The target is the plasmid stabilization protein from Spirosoma, and the sequence given may be one domain of it.

Target sequence: MTVNNWELLYSDNFLEELAAIQQYVSQFSSVRARKLTSGIMSFTVNKIPLNPHAYVEYTIMKTPDAIYRRALYKHDYAIVYKIQMDSLLFLDVYHTSRNKDV
Starting binder, 90 residues: MDNKKLDKKALDDFFKEFDKFSPALKEVYGPFFDEVKKAADELKKKQDKKPAKKLIKAFRNILSRRGKKDSVSLLTLFELYLSLADILNA

The structures and the verdicts on binding described here all come from computation; none was measured.

### Mutant 1: positions 78 and 80

Two replacements were made in helix 4 of the binder: phenylalanine 78 to tyrosine and leucine 80 to phenylalanine. Phe78 had lain against the target's Tyr10, Leu15 and Met41, while Leu80 had no steady contact with the target. The mutant came out far behind the parent, the best design so far, in the prediction, so the starting design was kept. No reliable placement was computed, and new contacts cannot be read. One possible reason is that tyrosine's hydroxyl suited this largely greasy patch poorly, but the change at 80 may equally have been to blame.

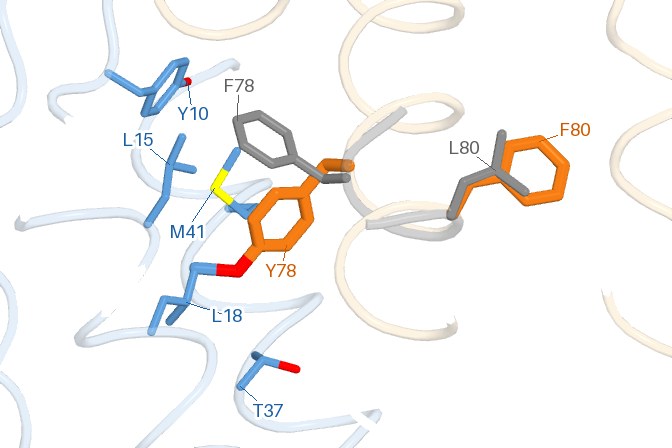
Close-up of phenylalanine 78 to tyrosine and leucine 80 to phenylalanine, with the old side chains gray, the new ones orange and the target's residues, including Tyr10, Leu15 and Met41, blue. Dashes in these pictures mark polar contacts in a single prediction; the discussion ignores those that don't recur across predictions.

### Mutant 2: positions 60 and 68

Arginine 60 to lysine, in helix 3, was combined with lysine 68 to serine, in the loop that follows. Arg60 had rested on the target's Leu15 and Glu16 and formed a salt bridge with Glu16; Lys68 had touched nothing steadily. The calculation favored this mutant by a large margin, and both replacements were carried forward. Lys60 kept the salt bridge and the contact with Leu15. Ser68 now formed a backbone-to-backbone hydrogen bond with the target's Leu8, and the binder's Leu63 formed another with Tyr10. The smaller, uncharged serine may have let the loop sit closer, though the two changes were not tested apart.

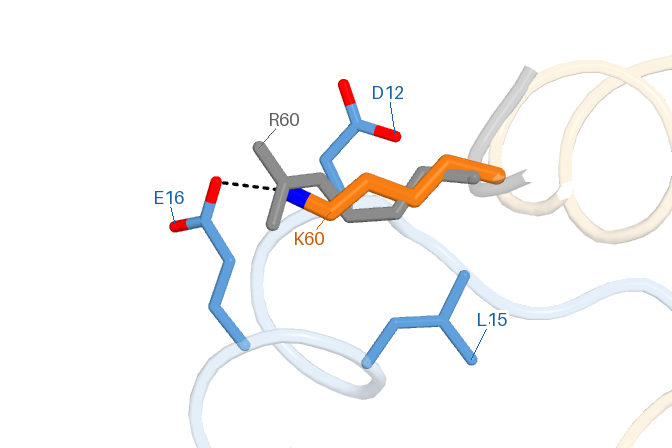
Close-up of arginine 60 to lysine, with the target's Asp12, Leu15 and Glu16.

### Mutant 3: positions 65 and 67

Here arginine 65 became glutamine and glycine 67 became tyrosine. In the parent, Arg65 only grazed the target's Leu9, and Gly67 made slight contact with Glu7, Leu8 and Leu9. The mutant was predicted to bind far worse, and neither replacement was kept. Tyr67 did gain a backbone-to-backbone hydrogen bond with Leu8, and the binder's Arg66 gained contacts with Glu7, Leu9 and Asp86. However, the backbone bonds of Leu63 and Ser68 disappeared, as did Lys69's contact with the target's Trp6. The bulk of tyrosine probably shifted the loop.

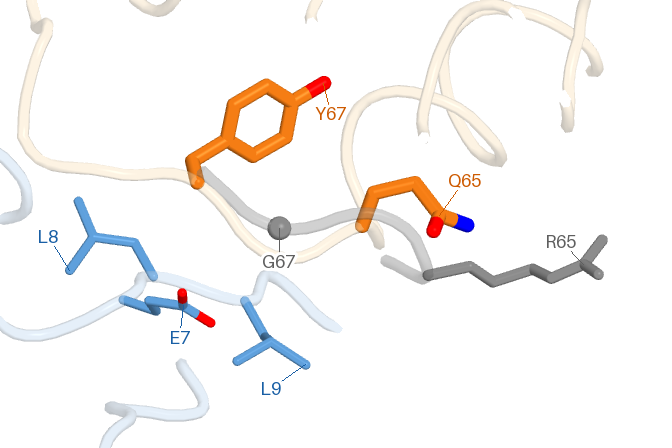
Close-up of glycine 67 to tyrosine and arginine 65 to glutamine, with the target's Glu7, Leu8 and Leu9.

### Mutant 4: positions 66 and 71

Arginine 66 to alanine was paired with serine 71 to lysine, at the start of helix 4. Arg66 had touched the target's Glu7 and Leu9 only lightly. Ser71 had bonded to the backbone of the target's Thr2 through both its own backbone and its side chain. The calculation put mutant and parent about level, and the parent was retained. Ala66 kept the same light touch, while Lys71 gave up both bonds to Thr2 and lay along Val45 instead. The loss and the gain may roughly have cancelled.

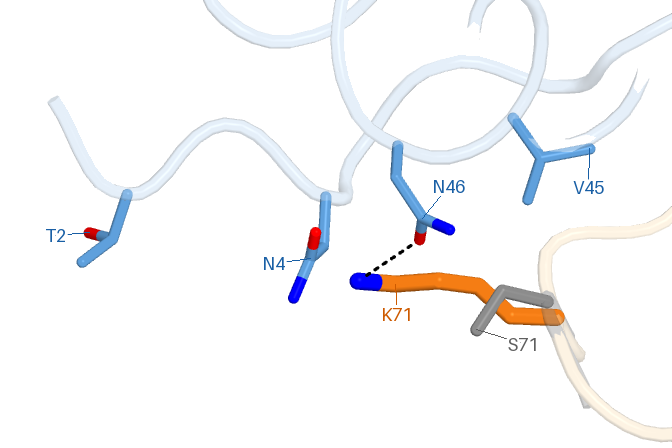
Close-up of serine 71 to lysine, with the target's Thr2, Asn4, Val45 and Asn46.

### Mutant 5: positions 45 and 75

Lysine 45 to serine, in helix 2, accompanied leucine 75 to lysine, in helix 4. Lys45 had no steady contact with the target, whereas Leu75 was set against Met41 and Val45. A large predicted loss followed, and the parent stood. Ser45 still touched nothing, and Lys75 had no steady contact either. The likeliest reason is that a charged side chain had replaced a greasy one facing a greasy patch. Contacts made by the binder's Ser68 and Lys69 were lost as well.

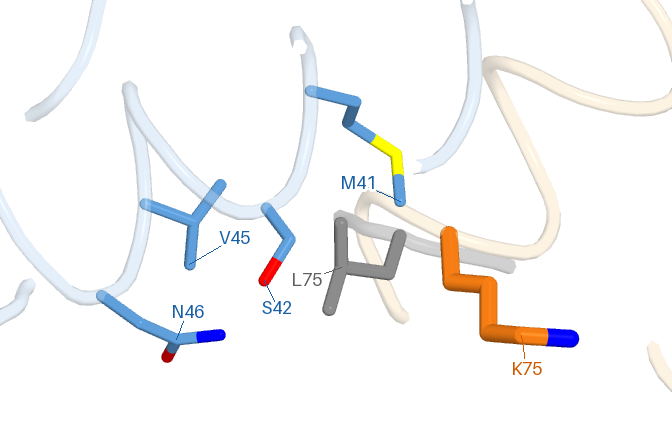
Close-up of leucine 75 to lysine, with the target's Met41, Ser42, Val45 and Asn46.

### Mutant 6: positions 71 and 79

Serine 71 to glycine was tried with glutamate 79 to lysine. Ser71 held the backbone of the target's Thr2 through two hydrogen bonds, and Glu79 formed one with Ser38. The prediction barely separated this mutant from the parent, which was left unchanged. Gly71 retained the backbone-to-backbone bond but, having no side chain, lost the other. Lys79 made no steady contact. Neither lost bond seems to have mattered much to the computed result, at least in this pairing.

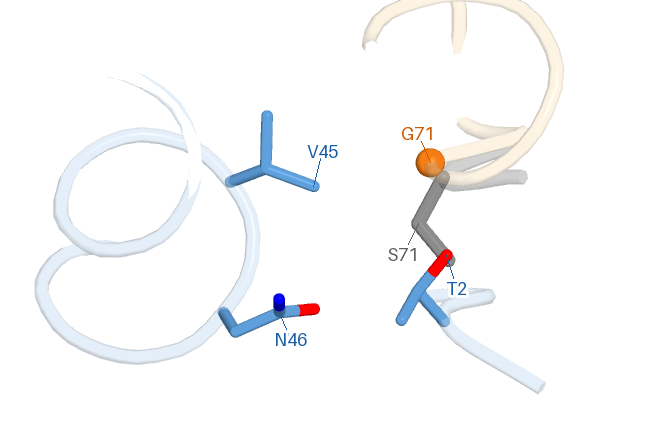
Close-up of serine 71 to glycine, with the target's Thr2, Val45 and Asn46.

### Mutant 7: positions 63 and 69

The replacements were leucine 63 to methionine and lysine 69 to alanine. Leu63, in helix 3, sat on the target's Leu15 and shared a backbone hydrogen bond with Tyr10. Lys69, in the loop, ran along Asn5, Trp6 and Glu7. This mutant was strongly disfavored by the calculation, and the parent remained in place. Met63 still reached Leu15 but lost the bond to Tyr10; Ala69 merely grazed Met1. Alanine is probably too short to replace lysine's reach, although the change at 63 could have contributed.

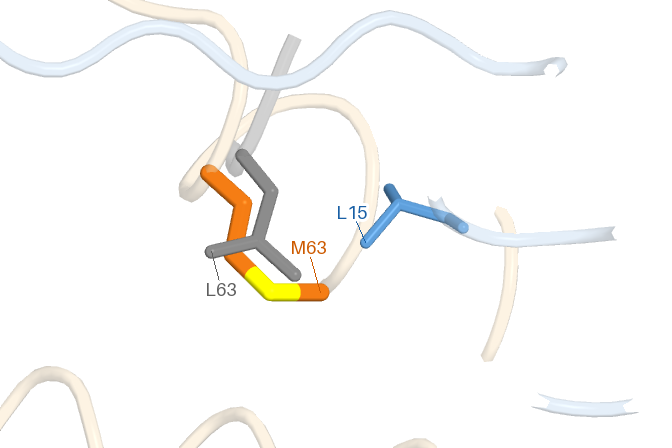
Close-up of leucine 63 to methionine, with the target's Leu15.

### Mutant 8: positions 68, 79, 81 and 82

Four replacements came together: serine 68 to valine, glutamate 79 to arginine, tyrosine 81 to glutamate and leucine 82 to alanine. Ser68 had its backbone bond to the target's Leu8, and Glu79 its bond to Ser38. Tyr81 lay on Leu15 and bonded to that residue's backbone. Leu82 nestled among Leu18, Ala19 and Gln22, with its backbone bonded to Gln22. The mutant fell far behind in the prediction and was set aside. With no dependable pose, no new contacts can be described. Losing both the aromatic ring at 81 and the greasy bulk at 82 is a plausible cause.

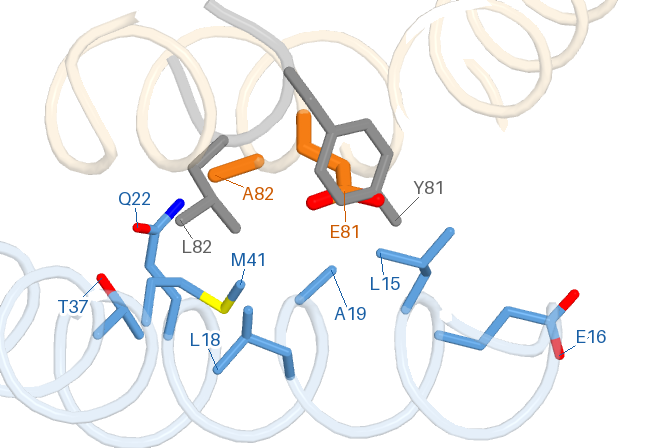
Close-up of leucine 82 to alanine and tyrosine 81 to glutamate, laid onto the earlier design's pose, with target residues including Leu15, Leu18, Ala19 and Gln22.

### Mutant 9: positions 65 and 69

Arginine 65 to alanine was joined by lysine 69 to aspartate. Arg65 scarcely met the target's Leu9, while Lys69 covered Asn5, Trp6 and Glu7. Predicted binding was far worse, and the parent was unchanged. Ala65 touched Leu9 as faintly as before, but Asp69 had no steady contact, and Ser68's bond to Leu8 was gone. Aspartate is shorter than lysine and carries the same charge as the nearby Glu7, which may explain the loss.

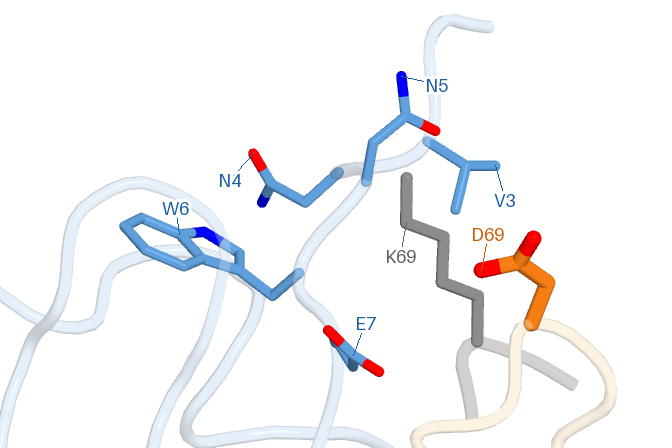
Close-up of lysine 69 to aspartate, with target residues including Asn5, Trp6 and Glu7.

### Mutant 10: positions 64, 69, 82 and 85

Serine 64 became glycine, lysine 69 glutamate, leucine 82 tryptophan and alanine 85 glycine. Ser64 and Ala85 had made only slight contacts, the first with the target's Leu9, Tyr10 and Asp12, the second with Ala19. Lys69 lay over Asn5, Trp6 and Glu7, and Leu82 was lodged against Leu18, Ala19 and Gln22. The calculation gave a large loss, and none of the four was adopted. The pose was too uncertain to interpret. Tryptophan may have been too large for the space leucine had filled, but three other changes cloud that inference.

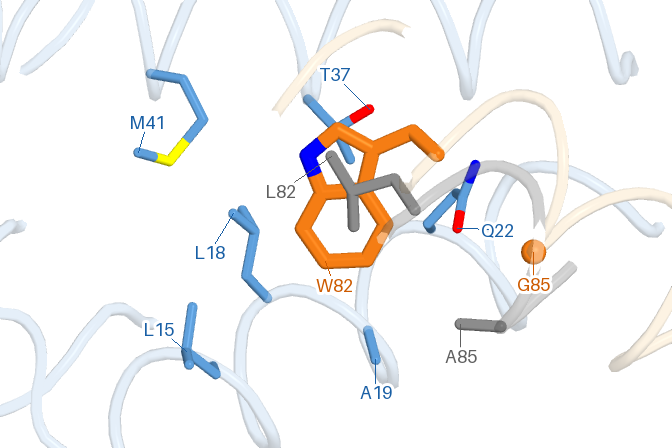
Close-up of leucine 82 to tryptophan and alanine 85 to glycine, with target residues including Leu18, Ala19 and Gln22.

### Mutant 11: positions 68 and 74

Serine 68 to leucine was combined with leucine 74 to tyrosine. Ser68 bonded through its backbone to the target's Leu8, and Leu74 covered Leu8 and Val45. The mutant came out far behind, leaving the parent as it was. Tyr74 found contacts of its own, with Tyr10, Val45 and the backbone of Leu8. Leu68, though, only brushed the target and lost the backbone bond, and Lys69 came away from Trp6. The greater bulk at both positions may have disturbed the loop.

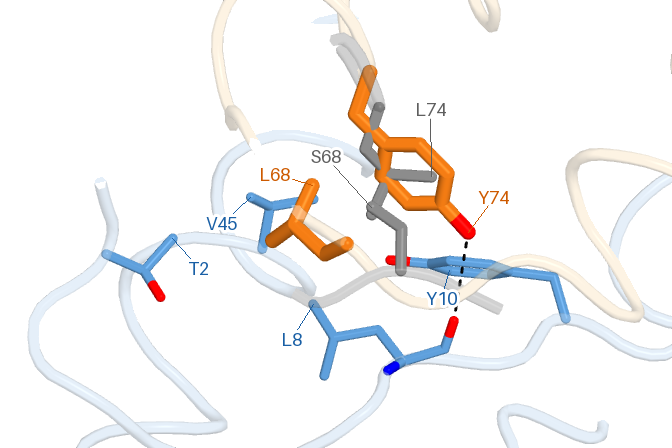
Close-up of leucine 74 to tyrosine and serine 68 to leucine, with the target's Thr2, Leu8, Tyr10 and Val45.

### Mutant 12: positions 67, 74, 78 and 85

This mutant carried glycine 67 to proline, leucine 74 to threonine, phenylalanine 78 to leucine and alanine 85 to threonine. Gly67 and Ala85 had touched the target only lightly, at Glu7, Leu8 and Leu9 and at Ala19. Leu74 sat on Leu8 and Val45, and Phe78 on Tyr10, Leu15 and Met41. The prediction showed a plain gain, and all four replacements entered the parent. Pro67 now rested on Glu7 and Leu9, Thr74 on Tyr10 and Val45, and Thr85 on Ala19. Leu78 kept Tyr10 and Met41 but gave up Leu15. The better-filled contacts at 67 and 85 may have helped, but the four shares cannot be separated.

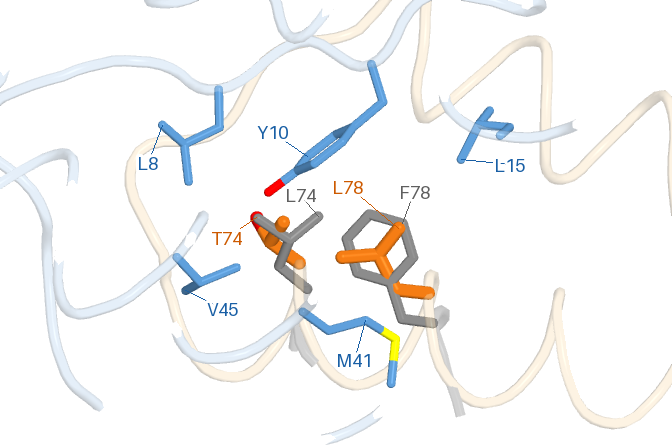
Close-up of phenylalanine 78 to leucine and leucine 74 to threonine, with the target's Leu8, Tyr10, Leu15, Met41 and Val45.

### Mutant 13: positions 65, 70, 71 and 75

Arginine 65 to lysine, aspartate 70 to asparagine, serine 71 to lysine and leucine 75 to arginine were introduced together. Arg65 and Asp70 had only faint contacts, with the target's Leu9 and Thr2. Ser71 bonded to and lay against Thr2, and Leu75 covered Met41 and Val45. A large predicted loss resulted, and the parent was kept. Arg75 reached Ser38 and Ser42 with hydrogen bonds and still touched Met41, but lost Val45. Lys71 had no steady contact. Placing a charge in the greasy patch around 75 probably cost more than the new bonds returned.

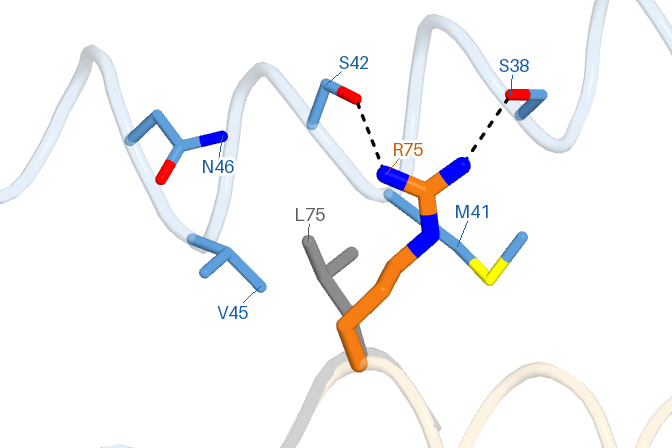
Close-up of leucine 75 to arginine, with the target's Ser38, Met41, Ser42, Val45 and Asn46.

### Mutant 14: positions 68 and 78

Serine 68 to glutamate was made alongside leucine 78 to methionine. Ser68 held the target's Leu8 by its backbone, and Leu78 lay on Tyr10 and Met41. The mutant was predicted to bind worse, by a plain margin, and the parent stood. Both new residues preserved those contacts. The visible losses were elsewhere: the binder's Thr74 left Val45, and Leu82 left Thr37. The contacts do not show why these changes should have had that effect.

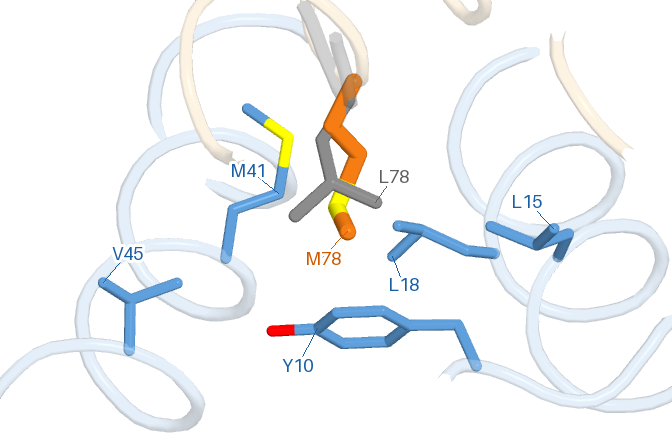
Close-up of leucine 78 to methionine, with the target's Tyr10, Leu15, Leu18, Met41 and Val45.

### Mutant 15: positions 66 and 71

Arginine 66 to alanine and serine 71 to lysine, the pair from mutant 4, were now placed on the newer parent. Arg66 only skimmed the target's Leu9, while Ser71 lay against Thr2 and bonded to its backbone. This time the pair came out plainly ahead in the prediction, and both replacements were carried forward. Ala66 stayed a marginal contact. Lys71 kept its backbone bond to Thr2, which it had lost in mutant 4, and stretched over Thr2, Asn4 and Val45. Lysine's length probably helped once that bond was preserved, which suggests that the effect depended on the surrounding residues.

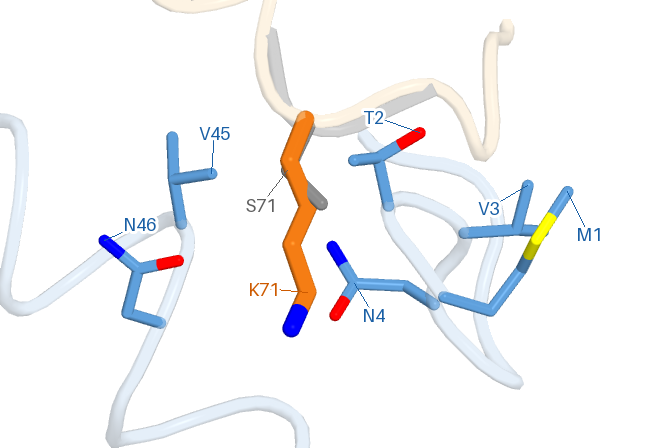
Close-up of serine 71 to lysine, with target residues including Thr2, Asn4 and Val45.

### Mutant 16: positions 68 and 78

Serine 68 to lysine was combined with leucine 78 to methionine. As before, Ser68 was bonded to the target's Leu8 and Leu78 lay on Tyr10 and Met41. The calculation disfavored the mutant heavily, and the parent did not change. Met78 touched more of the target, adding Leu15 and Leu18. Lys68, however, exchanged the bond to Leu8 for a backbone hydrogen bond to Glu7, and the neighboring Lys69 lost its contacts with Asn4. The long, charged side chain at 68 may have displaced the loop.

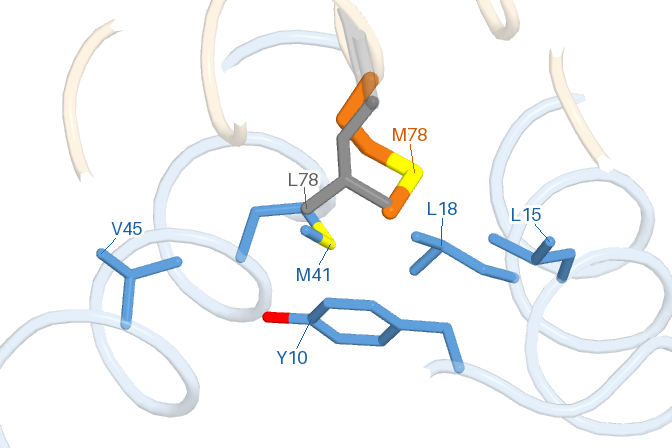
Close-up of leucine 78 to methionine, with the target's Tyr10, Leu15, Leu18, Met41 and Val45.

### Mutant 17: positions 60 and 82

Lysine 60 was returned to arginine, and leucine 82 was changed to glutamate. Lys60 rested on the target's Leu15 and paired with Glu16. Leu82 was surrounded by Leu18, Ala19, Gln22, Thr37 and Met41, with its backbone bonded to Gln22. The result was a plain predicted loss, and neither replacement was retained. Arg60 kept the salt bridge and added contact with Glu16. Glu82 kept the backbone bond but touched only Gln22 and Met41. A charged group is a poor match for the greasy residues leucine had covered, the likeliest reason here.

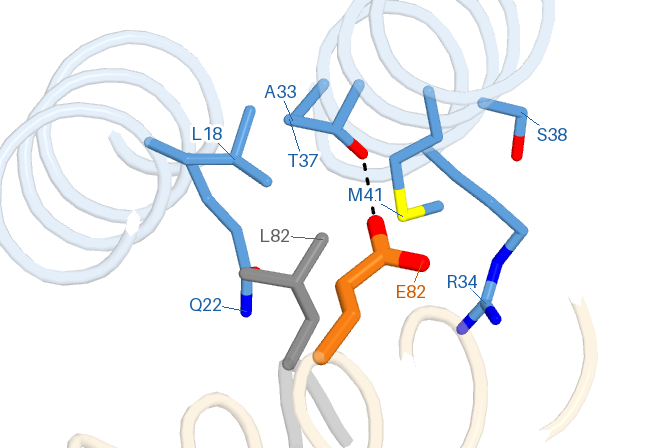
Close-up of leucine 82 to glutamate, with target residues including Leu18, Gln22, Thr37 and Met41.

### Mutant 18: positions 63, 65, 67 and 71

The replacements were leucine 63 to phenylalanine, arginine 65 to threonine, proline 67 to glutamate and lysine 71 to histidine. Leu63 lay on the target's Tyr10 and Leu15 and bonded to Tyr10; Arg65 barely met Leu9. Pro67 rested on Glu7 and Leu9, and Lys71 on Thr2, Asn4 and Val45. The mutant came out plainly behind in the prediction, and the parent was kept. Phe63 and Thr65 held the old contacts. His71 bonded to the backbones of Trp6 and Val45 but lost Thr2 and Asn4. Glu67 sat close to Glu7, and repulsion between these like charges may have contributed.

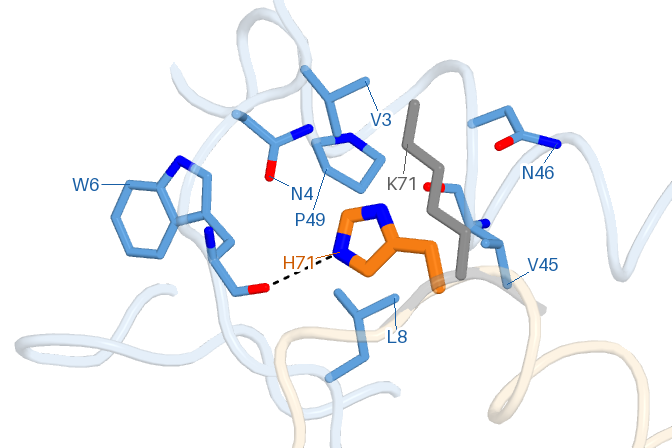
Close-up of lysine 71 to histidine, with target residues including Asn4, Trp6, Leu8 and Val45.

### The resulting design

The best design was therefore mutant 15. It differed from the start by eight replacements: lysine 60, alanine 66, proline 67, serine 68, lysine 71, threonine 74, leucine 78 and threonine 85. It was predicted to bind far better than the starting design, with a confidently modelled interface.

Final binder: MDNKKLDKKALDDFFKEFDKFSPALKEVYGPFFDEVKKAADELKKKQDKKPAKKLIKAFKNILSRAPSKDKVSTLTLLELYLSLTDILNA

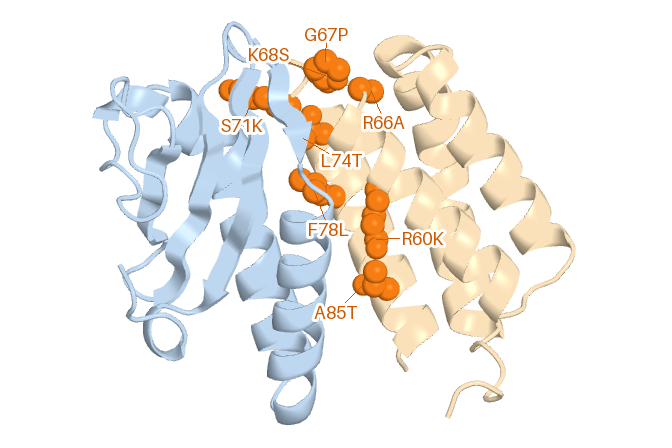
The whole final complex, with the target pale blue, the binder pale orange and the side chains that differ from the start shown as orange spheres.

### What this target wants from a binder

The predictions favor a greasy face on helix 4. Leu75, Leu78 and Leu82 covered target residues such as Tyr10, Leu18, Met41 and Val45, and Tyr81 lay on Leu15 and Ala19. Every mutant with a charge at 75, 81 or 82 lost, as did those with alanine or tryptophan at 82, though always alongside other changes. At 78, leucine arrived in a favored group, while tyrosine and methionine appeared only in losing ones. Threonine at 74 and 85 was also favored only as part of that group.

The loop appears to need close, orderly contact. Small Ser68 bonded through its backbone to Leu8, and valine, leucine, glutamate and lysine there all featured in losing mutants. Lys69 spanned Asn4 to Glu7; alanine, aspartate and glutamate in its place all accompanied large losses. Proline suited 67 within its group, whereas tyrosine and glutamate did not fare well. Negative charge near Glu7 is best avoided.

At 60, a positive charge suits Glu16, and both arginine and lysine supplied it; which is better remains unsettled. Leucine at 63 is the safest choice on this evidence. Lysine at 71 was favored only with alanine 66 and on the later parent, so its value depends on context. Position 79 seems more forgiving, since lysine there, paired with glycine 71, changed little.